# Nanobody substitutions against a NeuD/PglB/VioB family sugar acetyltransferase

The target is a NeuD/PglB/VioB family sugar acetyltransferase from Bacillota.

Target sequence: MKDLIIVGAGGFGRELLSYALDIERGGMVEWKVKGFINDILGALDNYEINYPILGPINGHIVQENAVYICAIGDSKARLSIGRELQLKGAKFINLIHSSVTIRERIEMGVGNIFCPYSGVNPDVKFGDFVLVNGGSWFGHDCIIEDGVTVSSNCDITGNCILEEGVFLGTRSVIIPKRKIGKYAKISAGAVVFTHVKPERTMIGNPAKILK

Starting nanobody, numbered sequentially along the chain: QVQLQESGGGLVQAGGSLRLSCAASERLSRINVVGWFRQGPGKEREFAAAINILSGYTYYADSVKGRFTISRDNDKNTVYLQMNSLKPDDTAVYYCAATYRYLKSPNIEESDLDYWGQGTQVTVSS

Structure prediction before any mutation:
């Protein structure tokens, strides 16, 4: 039985604790939640949470009997912190809530988070440290690269490519066969009809370049 | 289609241990569930253990829980069943089985698995 250590104790860290406990109660895992690591040691002081912050992320000594999940919302920070811990020997799990729908022939790396009621159609590939927030769906044959963040209730349709670090705001939609370039940001509610170059911010329906 | 090859069966005394291996013909990351079923003399084939490759979630029949451990080695495309504290009732042909479907239920049935190996005999003497 391994210890699960949650990296990050902000709002999403608290959400992820809730999801991890659902999975732990299901009895299907070889881990139990031990607590958090977080650079703000008092981050949970105002909440009734019976799991401690074990220490800071900075300078964390990876524990041999532990597995990790990174609950940091920001794409760059999550990917950077995850990779640093991996280089120190941390083993990252995939955390897939029990309500998630997953179809056939899905590939994924490690450190990925699938929040409640999200869904994945056949033949989708995920990298590492992808965060899929609740209610979001992927069409067939999508490729989702490292560090991508999908906010709640997004529709990513068939044959889309979301490159490293892409951020999709809540309720955004990507039409089929579109490539969203590295670290591009799709604002909440946007409907994207075009390929999007790296680092662009898109807004509206139809989506246009904001900056 | 994935093909599965079991190995590691044999004769062991009660209280002993064996490790079964299931080699897959393709990357484990493309296979969502790998599991073990067993069929004892004169009995129906029954579920023993399974692992969801994507999540690492494990499932055990009550009769083996705490004694058997399922694990995987993605680099070798192999799933293992470590069987400890073996009892004569554990005597069976052990089958590796797999599906590309993600299974959520702790009640895993034969119909949930689409691809099957040939089986390996485990015999536990008193």
């Amino acid at each position: 039985m391994k210890d699960l250590i949650i990296v990050g104790a902000g709002g999403f860290g608290r959400e992820l604790l809730s999801y991890a406990l659902d999975i732990e109660r299901g009895g299907m895992v070889e881990w139990k939640v031990k607590g958090f690591i977080n650079d703000i040691l008092g981050a949970l002081d105002n909440y009734e949470i019976n799991y401690p912050i074990l220490g800071p992320i900075n300078g964390h000594i990876v524990q041999e009997n532990a597995v990790y999940i990174c609950a940091i919302g920001d794409s760059k920070a999550r990917l950077s912190i995850g990779r640093e811990l991996q280089l120190k020997g941390a083993k990252f799990i995939n955390l897939i809530h029990s309500s998630v729908t997953i179809r056939e022939r899905i590939e994924m790396g490690v450190g990925n988070i699938f929040c409640p009621y999200s869904g994945v159609n056949p033949d989708v590939k995920f990298g590492d440290f992808v965060l899929v927030n609740g209610g979001s769906w992927f069409g067939h044959d999508c490729i989702i690269e490292d560090g991508v963040t999908v906010s709640s209730n997004c529709d990513i349709t068939g044959n889309c490519i979301l490159e490293e670090g892409v951020f999709l705001g809540t309720r955004s939609v990507i039409i089929p066969k579109r490539k969203i370039g590295k670290y591009a940001k799709i604002s909440a509610g946007a409907v994207v009809f075009t390929h999007v170059k790296p680092e662009r911010t898109m807004i509206g329906n139809p989506a246009k370049i904001l900056k | 289609q994935v093909q599965l090859q079991e190995s590691g069966g044999g004769l062991v005394q009660a209280g002993g241990s064996l490790r079964l291996s299931c080699a897959a013909s393709e990357r484990l990351s493309r296979i969502n569930v790998v599991g073990w079923f067993r069929q004892g003399p004169g009995k129906e084939r029954e579920f023993a253990a399974a692992i969801n490759i994507l999540s690492g979630y494990t499932y055990y029949a009550d009769s083996v829980k705490g004694r058997f451990t399922i694990s995987r080695d993605n680099d070798k495309n192999t799933v293992y069943l470590q069987m400890n504290s073996l009892k004569p009732d554990d005597t069976a042909v052990y089958y590796c089985a797999a599906t590309y479907r993600y299974l959520k239920s702790p009640n895993i049935e034969e119909s949930d698995l689409d691809y099957w190996g040939q089986g390996t005999q485990v015999t536990v003497s008193s």

Every structure and effect on binding described here is computed, not measured.

## Round 1: positions 32 and 104

The nanobody gets glutamine in place of Asn32 in CDR1 and aspartate in place of Lys104 in CDR3. Both original residues hydrogen-bond to target backbone, Asn32 at Arg103 and Lys104 at Val100.

Computed binding goes down, and the model cannot place the nanobody reliably. Glutamine may overshoot its partner, and aspartate cannot donate a hydrogen bond as lysine does. Either could be responsible.

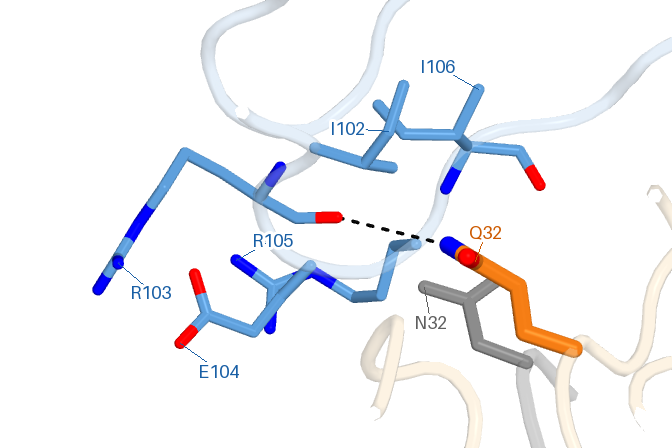
Glutamine (orange) in place of Asn32 (gray), with target residues Ile102 through Ile106 in blue. Throughout, dashed lines are the polar contacts of just the one model drawn; the discussion ignores those that don't recur across predictions.

## Round 2: positions 30 and 58

Next come histidine in place of Arg30 in CDR1 and tyrosine in place of Thr58 in CDR2. Arg30 forms a salt bridge with target Glu107, while Thr58 pairs backbones with target Met28 and rests against target Glu30.

The pair sends computed binding down, leaving the pose uncertain. Histidine is shorter and mostly neutral, so it probably cannot sustain the salt bridge, though the bulky tyrosine may also matter.

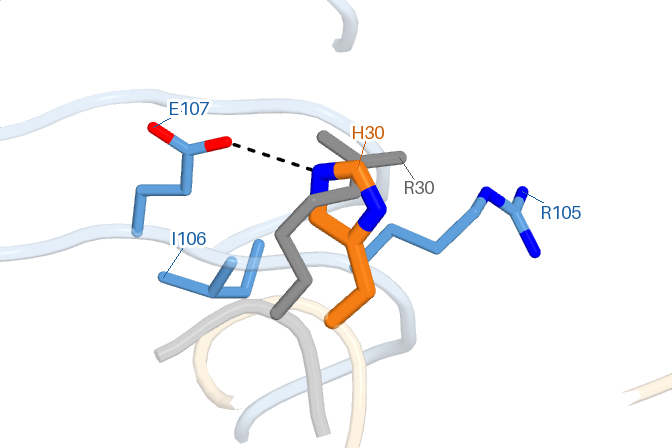
Histidine in place of Arg30, near target Arg105, Ile106 and Glu107.

## Round 3: position 101

This round tries phenylalanine in place of Arg101, a CDR3 residue lying against target Glu104.

Computed binding drops, with no dependable pose to inspect. Even without a salt bridge, a flexible positive side chain plausibly suits an acidic neighbor better than a nonpolar ring does.

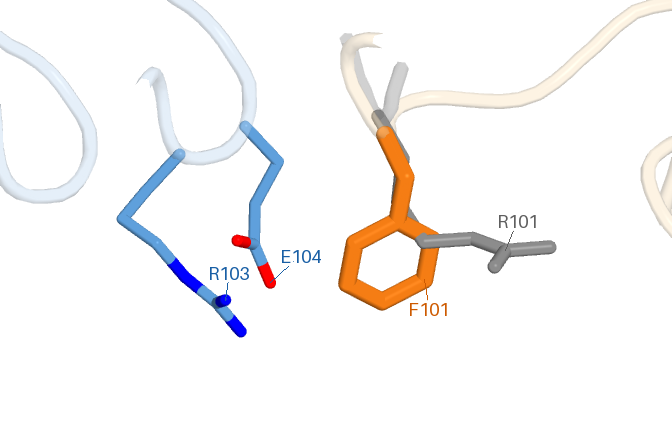
Phenylalanine in place of Arg101, beside target Arg103 and Glu104.

## Round 4: positions 58 and 102

The substitutions are alanine in place of Thr58 and histidine in place of Tyr102. Thr58 touches target Met28 and Glu30, and Tyr102, in CDR3, leans on target Ile102.

Here computed binding goes down sharply, and no convincing complex emerges. Both side chains shrink, so lost packing at either site is a reasonable guess.

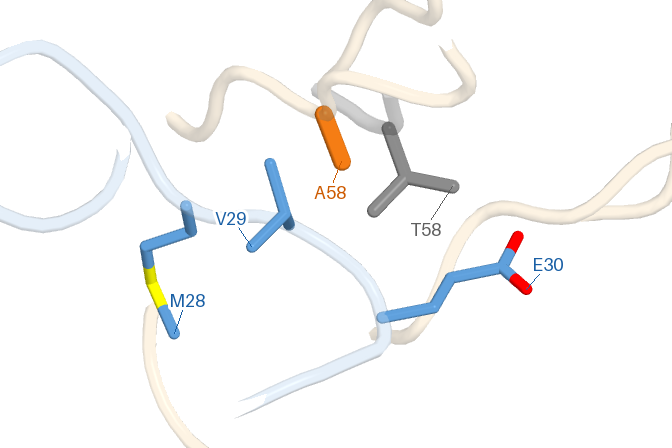
Alanine in place of Thr58, with target Met28, Val29 and Glu30.

## Round 5: positions 30 and 56

Now the nanobody has proline in place of Arg30 and asparagine in place of Gly56. Arg30 is the salt-bridge partner of target Glu107, whereas Gly56, in CDR2, makes no lasting target contact.

A large fall in computed binding follows, and the pose is unresolved. Proline removes the charge and constrains the backbone, while asparagine adds bulk where the loop may need glycine's freedom. Their effects cannot be separated.

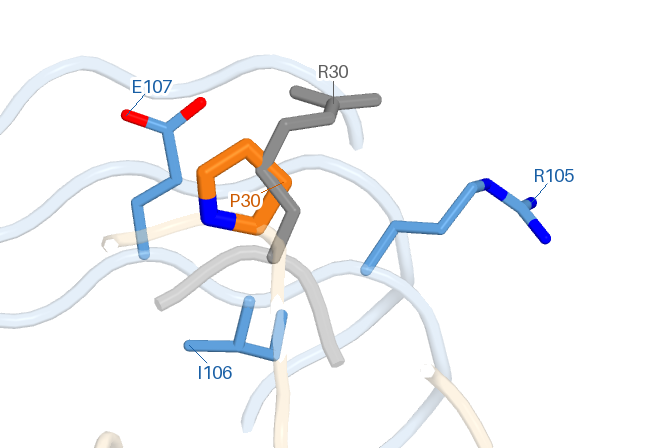
Proline in place of Arg30, near target Arg105, Ile106 and Glu107.

## Round 6: position 54

CDR2 receives tyrosine in place of Leu54. The leucine nestles among target Ile102, Ile106 and Met108, with a backbone hydrogen bond to target Asn94.

Computed binding goes down, and the model settles on no clear arrangement. This hydrophobic patch may fit leucine too closely to accept a long, rigid ring with a polar tip.

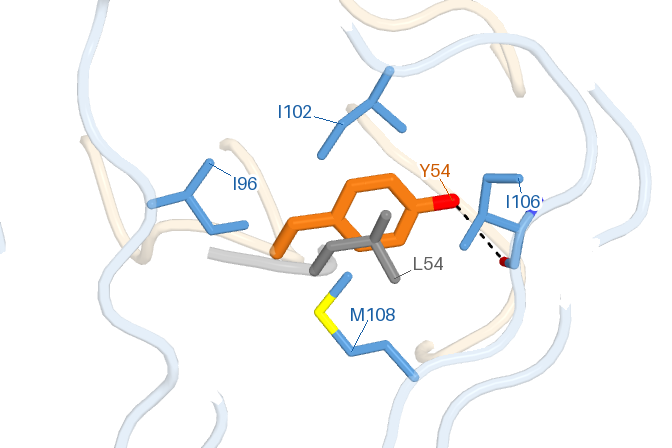
Tyrosine in place of Leu54, among target Ile96, Ile102, Ile106 and Met108.

## Round 7: position 100

The substitution is isoleucine in place of Tyr100, which sits in CDR3 against target Glu104 and Arg105.

The result is lower computed binding and an unreliable pose. Isoleucine is wholly nonpolar and branches next to the backbone, and either feature could be awkward beside these charged residues.

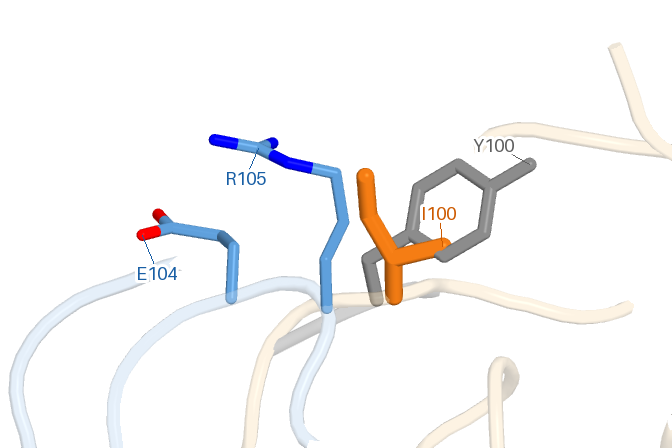
Isoleucine in place of Tyr100, next to target Glu104 and Arg105.

## Round 8: positions 59 and 104

This round combines isoleucine in place of Tyr59 with glycine in place of Lys104. Tyr59, in CDR2, touches target Met28, and Lys104 hydrogen-bonds to the backbone of target Val100.

Computed binding goes far down, with no trustworthy placement, so the starting nanobody is still the running best. Glycine has no side chain to donate a hydrogen bond and may loosen CDR3, but losing the ring at 59 could contribute too.

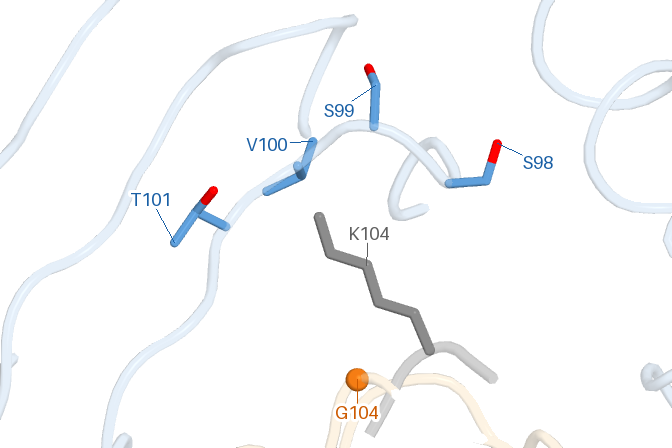
Glycine in place of Lys104, near target Ser98 through Thr101.

## Round 9: position 59

Here it is phenylalanine in place of Tyr59, removing only the hydroxyl from the ring that meets target Met28.

Computed binding goes up, and this becomes the running best. Phe59 keeps the contact, and the nanobody's Tyr100 gains a backbone-to-backbone hydrogen bond with target Arg105. A less polar ring may suit methionine, although that does not explain the new bond in another loop.

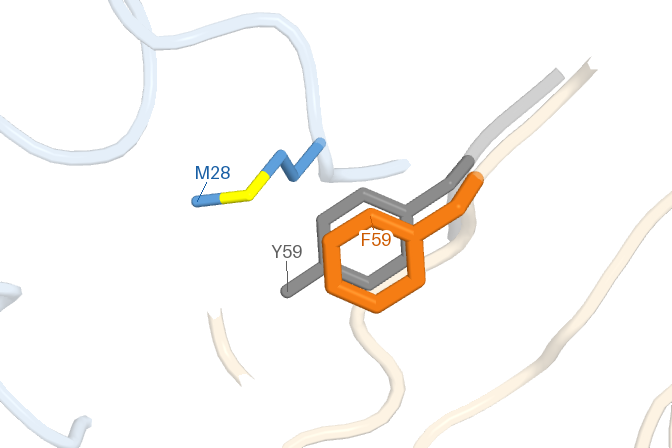
Phenylalanine in place of Tyr59, with target Met28.

## Round 10: positions 56 and 102

The running best, now carrying Phe59, gets isoleucine in place of Gly56 and phenylalanine in place of Tyr102. Gly56 only grazes target Met28, while Tyr102 rests on target Ile102.

Down goes computed binding, by a wide margin, and the pose becomes uncertain. A branched residue could distort CDR2, or the hydroxyl at 102 could matter. The pairing leaves both possibilities open.

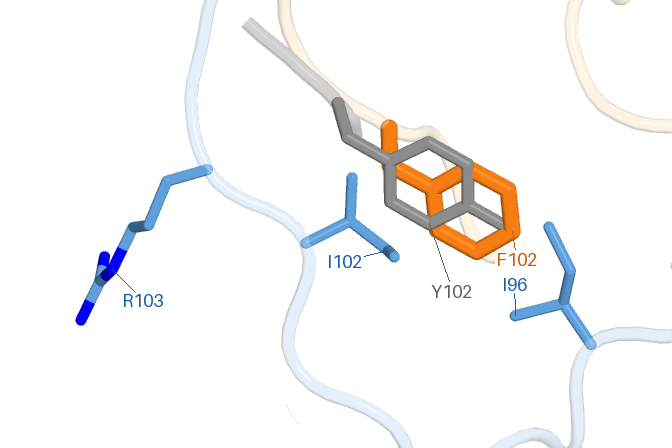
Phenylalanine in place of Tyr102, near target Ile96, Ile102 and Arg103.

## Round 11: positions 28 and 58

The nanobody takes isoleucine in place of Leu28 and leucine in place of Thr58. Leu28, in CDR1, has no stable target contact. Thr58 pairs backbones with target Met28 and, in the running best, hydrogen-bonds to target Glu30.

Computed binding rises, and both substitutions are carried forward. Ile28 still makes no consistent contact, while Leu58 keeps the backbone bond and spreads across target Met28, Val29 and Glu30.

Elsewhere in CDR2, Ile51 now touches target Glu30, Gly56 forms a backbone-to-backbone hydrogen bond with that glutamate, and Ser55 meets target Ile96. Phe59 loses touch with target Met28. Leucine's broader nonpolar surface may help reseat the loop, but an indirect effect of Ile28 cannot be excluded.

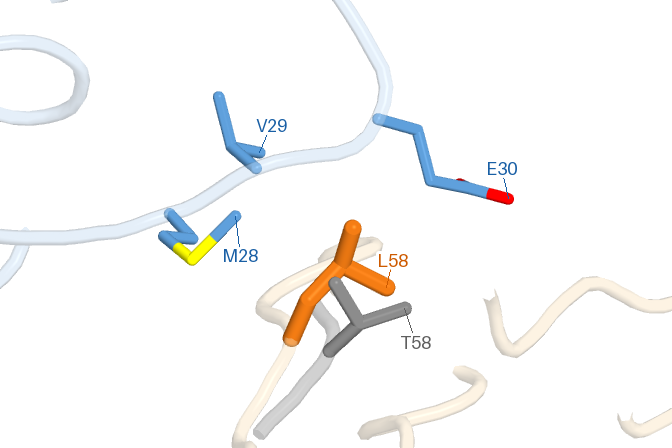
Leucine in place of Thr58, with target Met28, Val29 and Glu30.

## Round 12: positions 30 and 58

The next pair is glutamate in place of Arg30 and valine in place of Leu58. Arg30 still bridges to target Glu107, and Leu58 covers target Met28 through Glu30.

This takes computed binding steeply down, without a credible pose. Glutamate would face a like charge, and the shorter valine probably covers less of the target loop. Either or both could account for the fall.

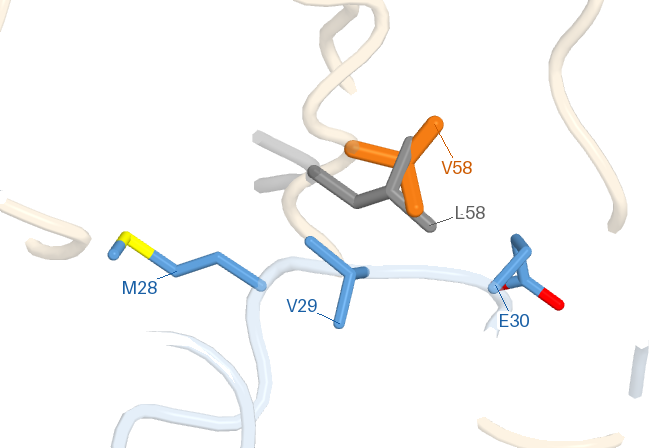
Valine in place of Leu58, with target Met28, Val29 and Glu30.

## Round 13: position 100

CDR3 gets serine in place of Tyr100, which now lies against target Arg105 and shares a backbone-to-backbone hydrogen bond with it.

Computed binding goes up, so Ser100 joins the running best. Serine keeps both interactions, and the contacts offer no clear reason for the gain. The ring appears dispensable, and a polar residue without branching near the backbone may fit where isoleucine, in an earlier background, did not.

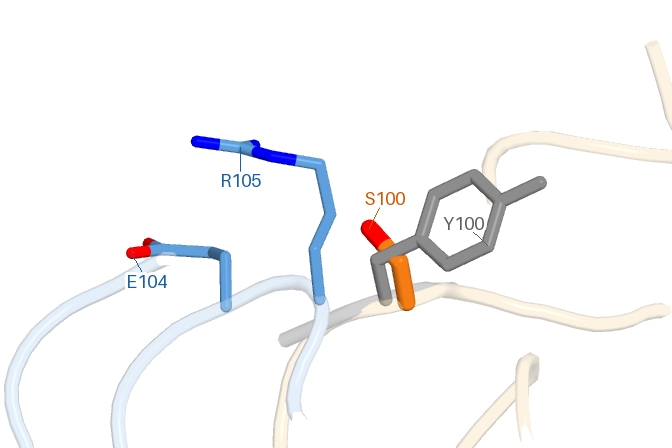
Serine in place of Tyr100, next to target Glu104 and Arg105.

## Round 14: positions 55 and 100

This round brings alanine in place of Ser55 and arginine in place of Ser100. Ser55 touches target Ile96, and Ser100 holds the packing and backbone bond at target Arg105.

Together they move computed binding up, and both are kept. Each retains its predecessor's contacts, while the nanobody's Tyr57 loses a hydrogen bond to the backbone of target Ser98. Alanine may suit the nonpolar isoleucine, and arginine is again polar and unbranched near the backbone, but neither can be credited alone.

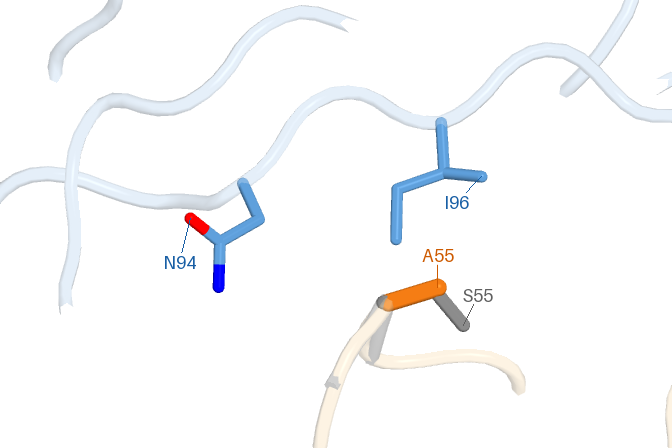
Alanine in place of Ser55, near target Asn94 and Ile96.

## Round 15: positions 54 and 102

The substitutions are methionine in place of Leu54 and serine in place of Tyr102. Leu54 contacts target Ile106 and Met108 and bonds through backbone to target Asn94. Tyr102 now spans target Ile96 and Ile102.

Computed binding goes down a long way. Met54 preserves leucine's contacts, but Ser102 leaves both isoleucines and touches target Arg103 instead. That lost hydrophobic packing is the likelier cause, though methionine is not tested alone.

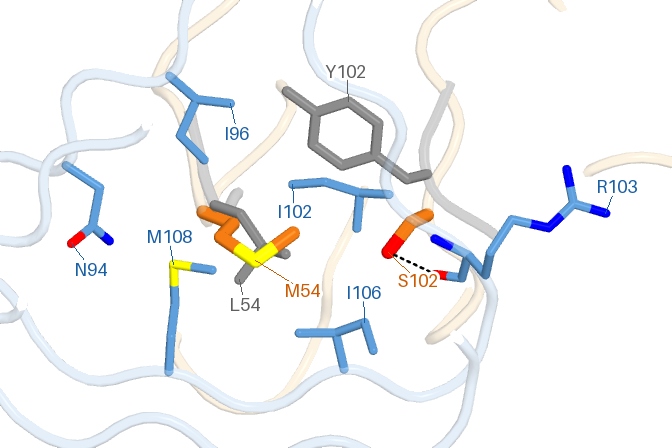
Methionine in place of Leu54 and serine in place of Tyr102, with target Asn94, Ile96, Ile102, Arg103, Ile106 and Met108.

## Round 16: position 102

The nanobody gets leucine in place of Tyr102, the ring lying across target Ile96 and Ile102.

The drop in computed binding is large. Leu102 reaches only target Ile102, and other contacts go too: Arg30's packing against target Glu107, Leu54's against target Ile106, and Arg100's backbone bond with target Arg105. Hydrophobicity alone seems insufficient, and tyrosine's full reach may steady the wider interface.

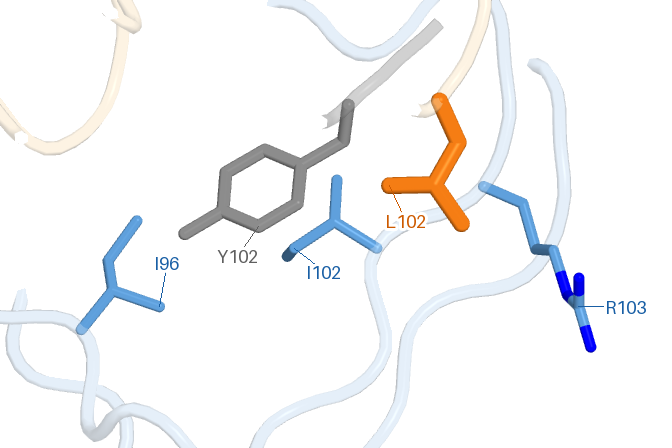
Leucine in place of Tyr102, near target Ile96, Ile102 and Arg103.

## The overall best design

The round 14 nanobody is the best, carrying Ile28, Ala55, Leu58, Phe59 and Arg100. Its computed binding is far above that of the start, and its interface is confidently predicted. The framework also takes part, with Tyr60 against target Met28 and Arg72 forming a salt bridge with target Glu30.

Final sequence: QVQLQESGGGLVQAGGSLRLSCAASERISRINVVGWFRQGPGKEREFAAAINILAGYLFYADSVKGRFTISRDNDKNTVYLQMNSLKPDDTAVYYCAATRRYLKSPNIEESDLDYWGQGTQVTVSS

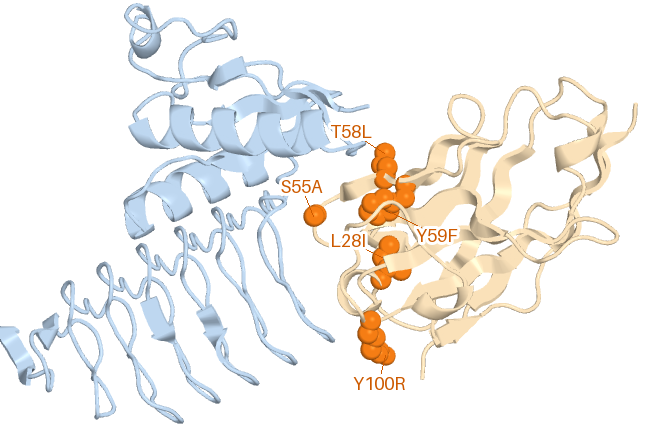
The final complex, with the target pale blue, the nanobody pale orange and the side chains that differ from the start as orange spheres.

## What this target wants from a binder

The predictions favor hydrophobic packing of the right shape. Nanobody Tyr102 covers target Ile96 and Ile102, and every design replacing it fares much worse, although only leucine is tested alone. Leu54 suits target Ile106 and Met108, where tyrosine is disfavored. Tyr57, never varied, touches target Ile23 and bonds to the backbone of target Ile96.

Around target Met28 through Glu30, the favored CDR2 has Gly56 and Leu58 making backbone hydrogen bonds, with phenylalanine preferred over tyrosine at 59. Nearby, a small Ala55 meets target Ile96. Nanobody position 100 bonds through its backbone to target Arg105 and accepts serine or arginine.

The predictions also favor keeping positive side chains: Arg30 at target Glu107, Arg101 beside target Glu104, and Lys104 at the backbone of target Ser98 and Val100. They argue against removing these charges, shrinking Tyr102, adding a side chain at 56 or putting isoleucine at 100, with the caveat that positions 30, 56 and 104 are only ever changed alongside another residue.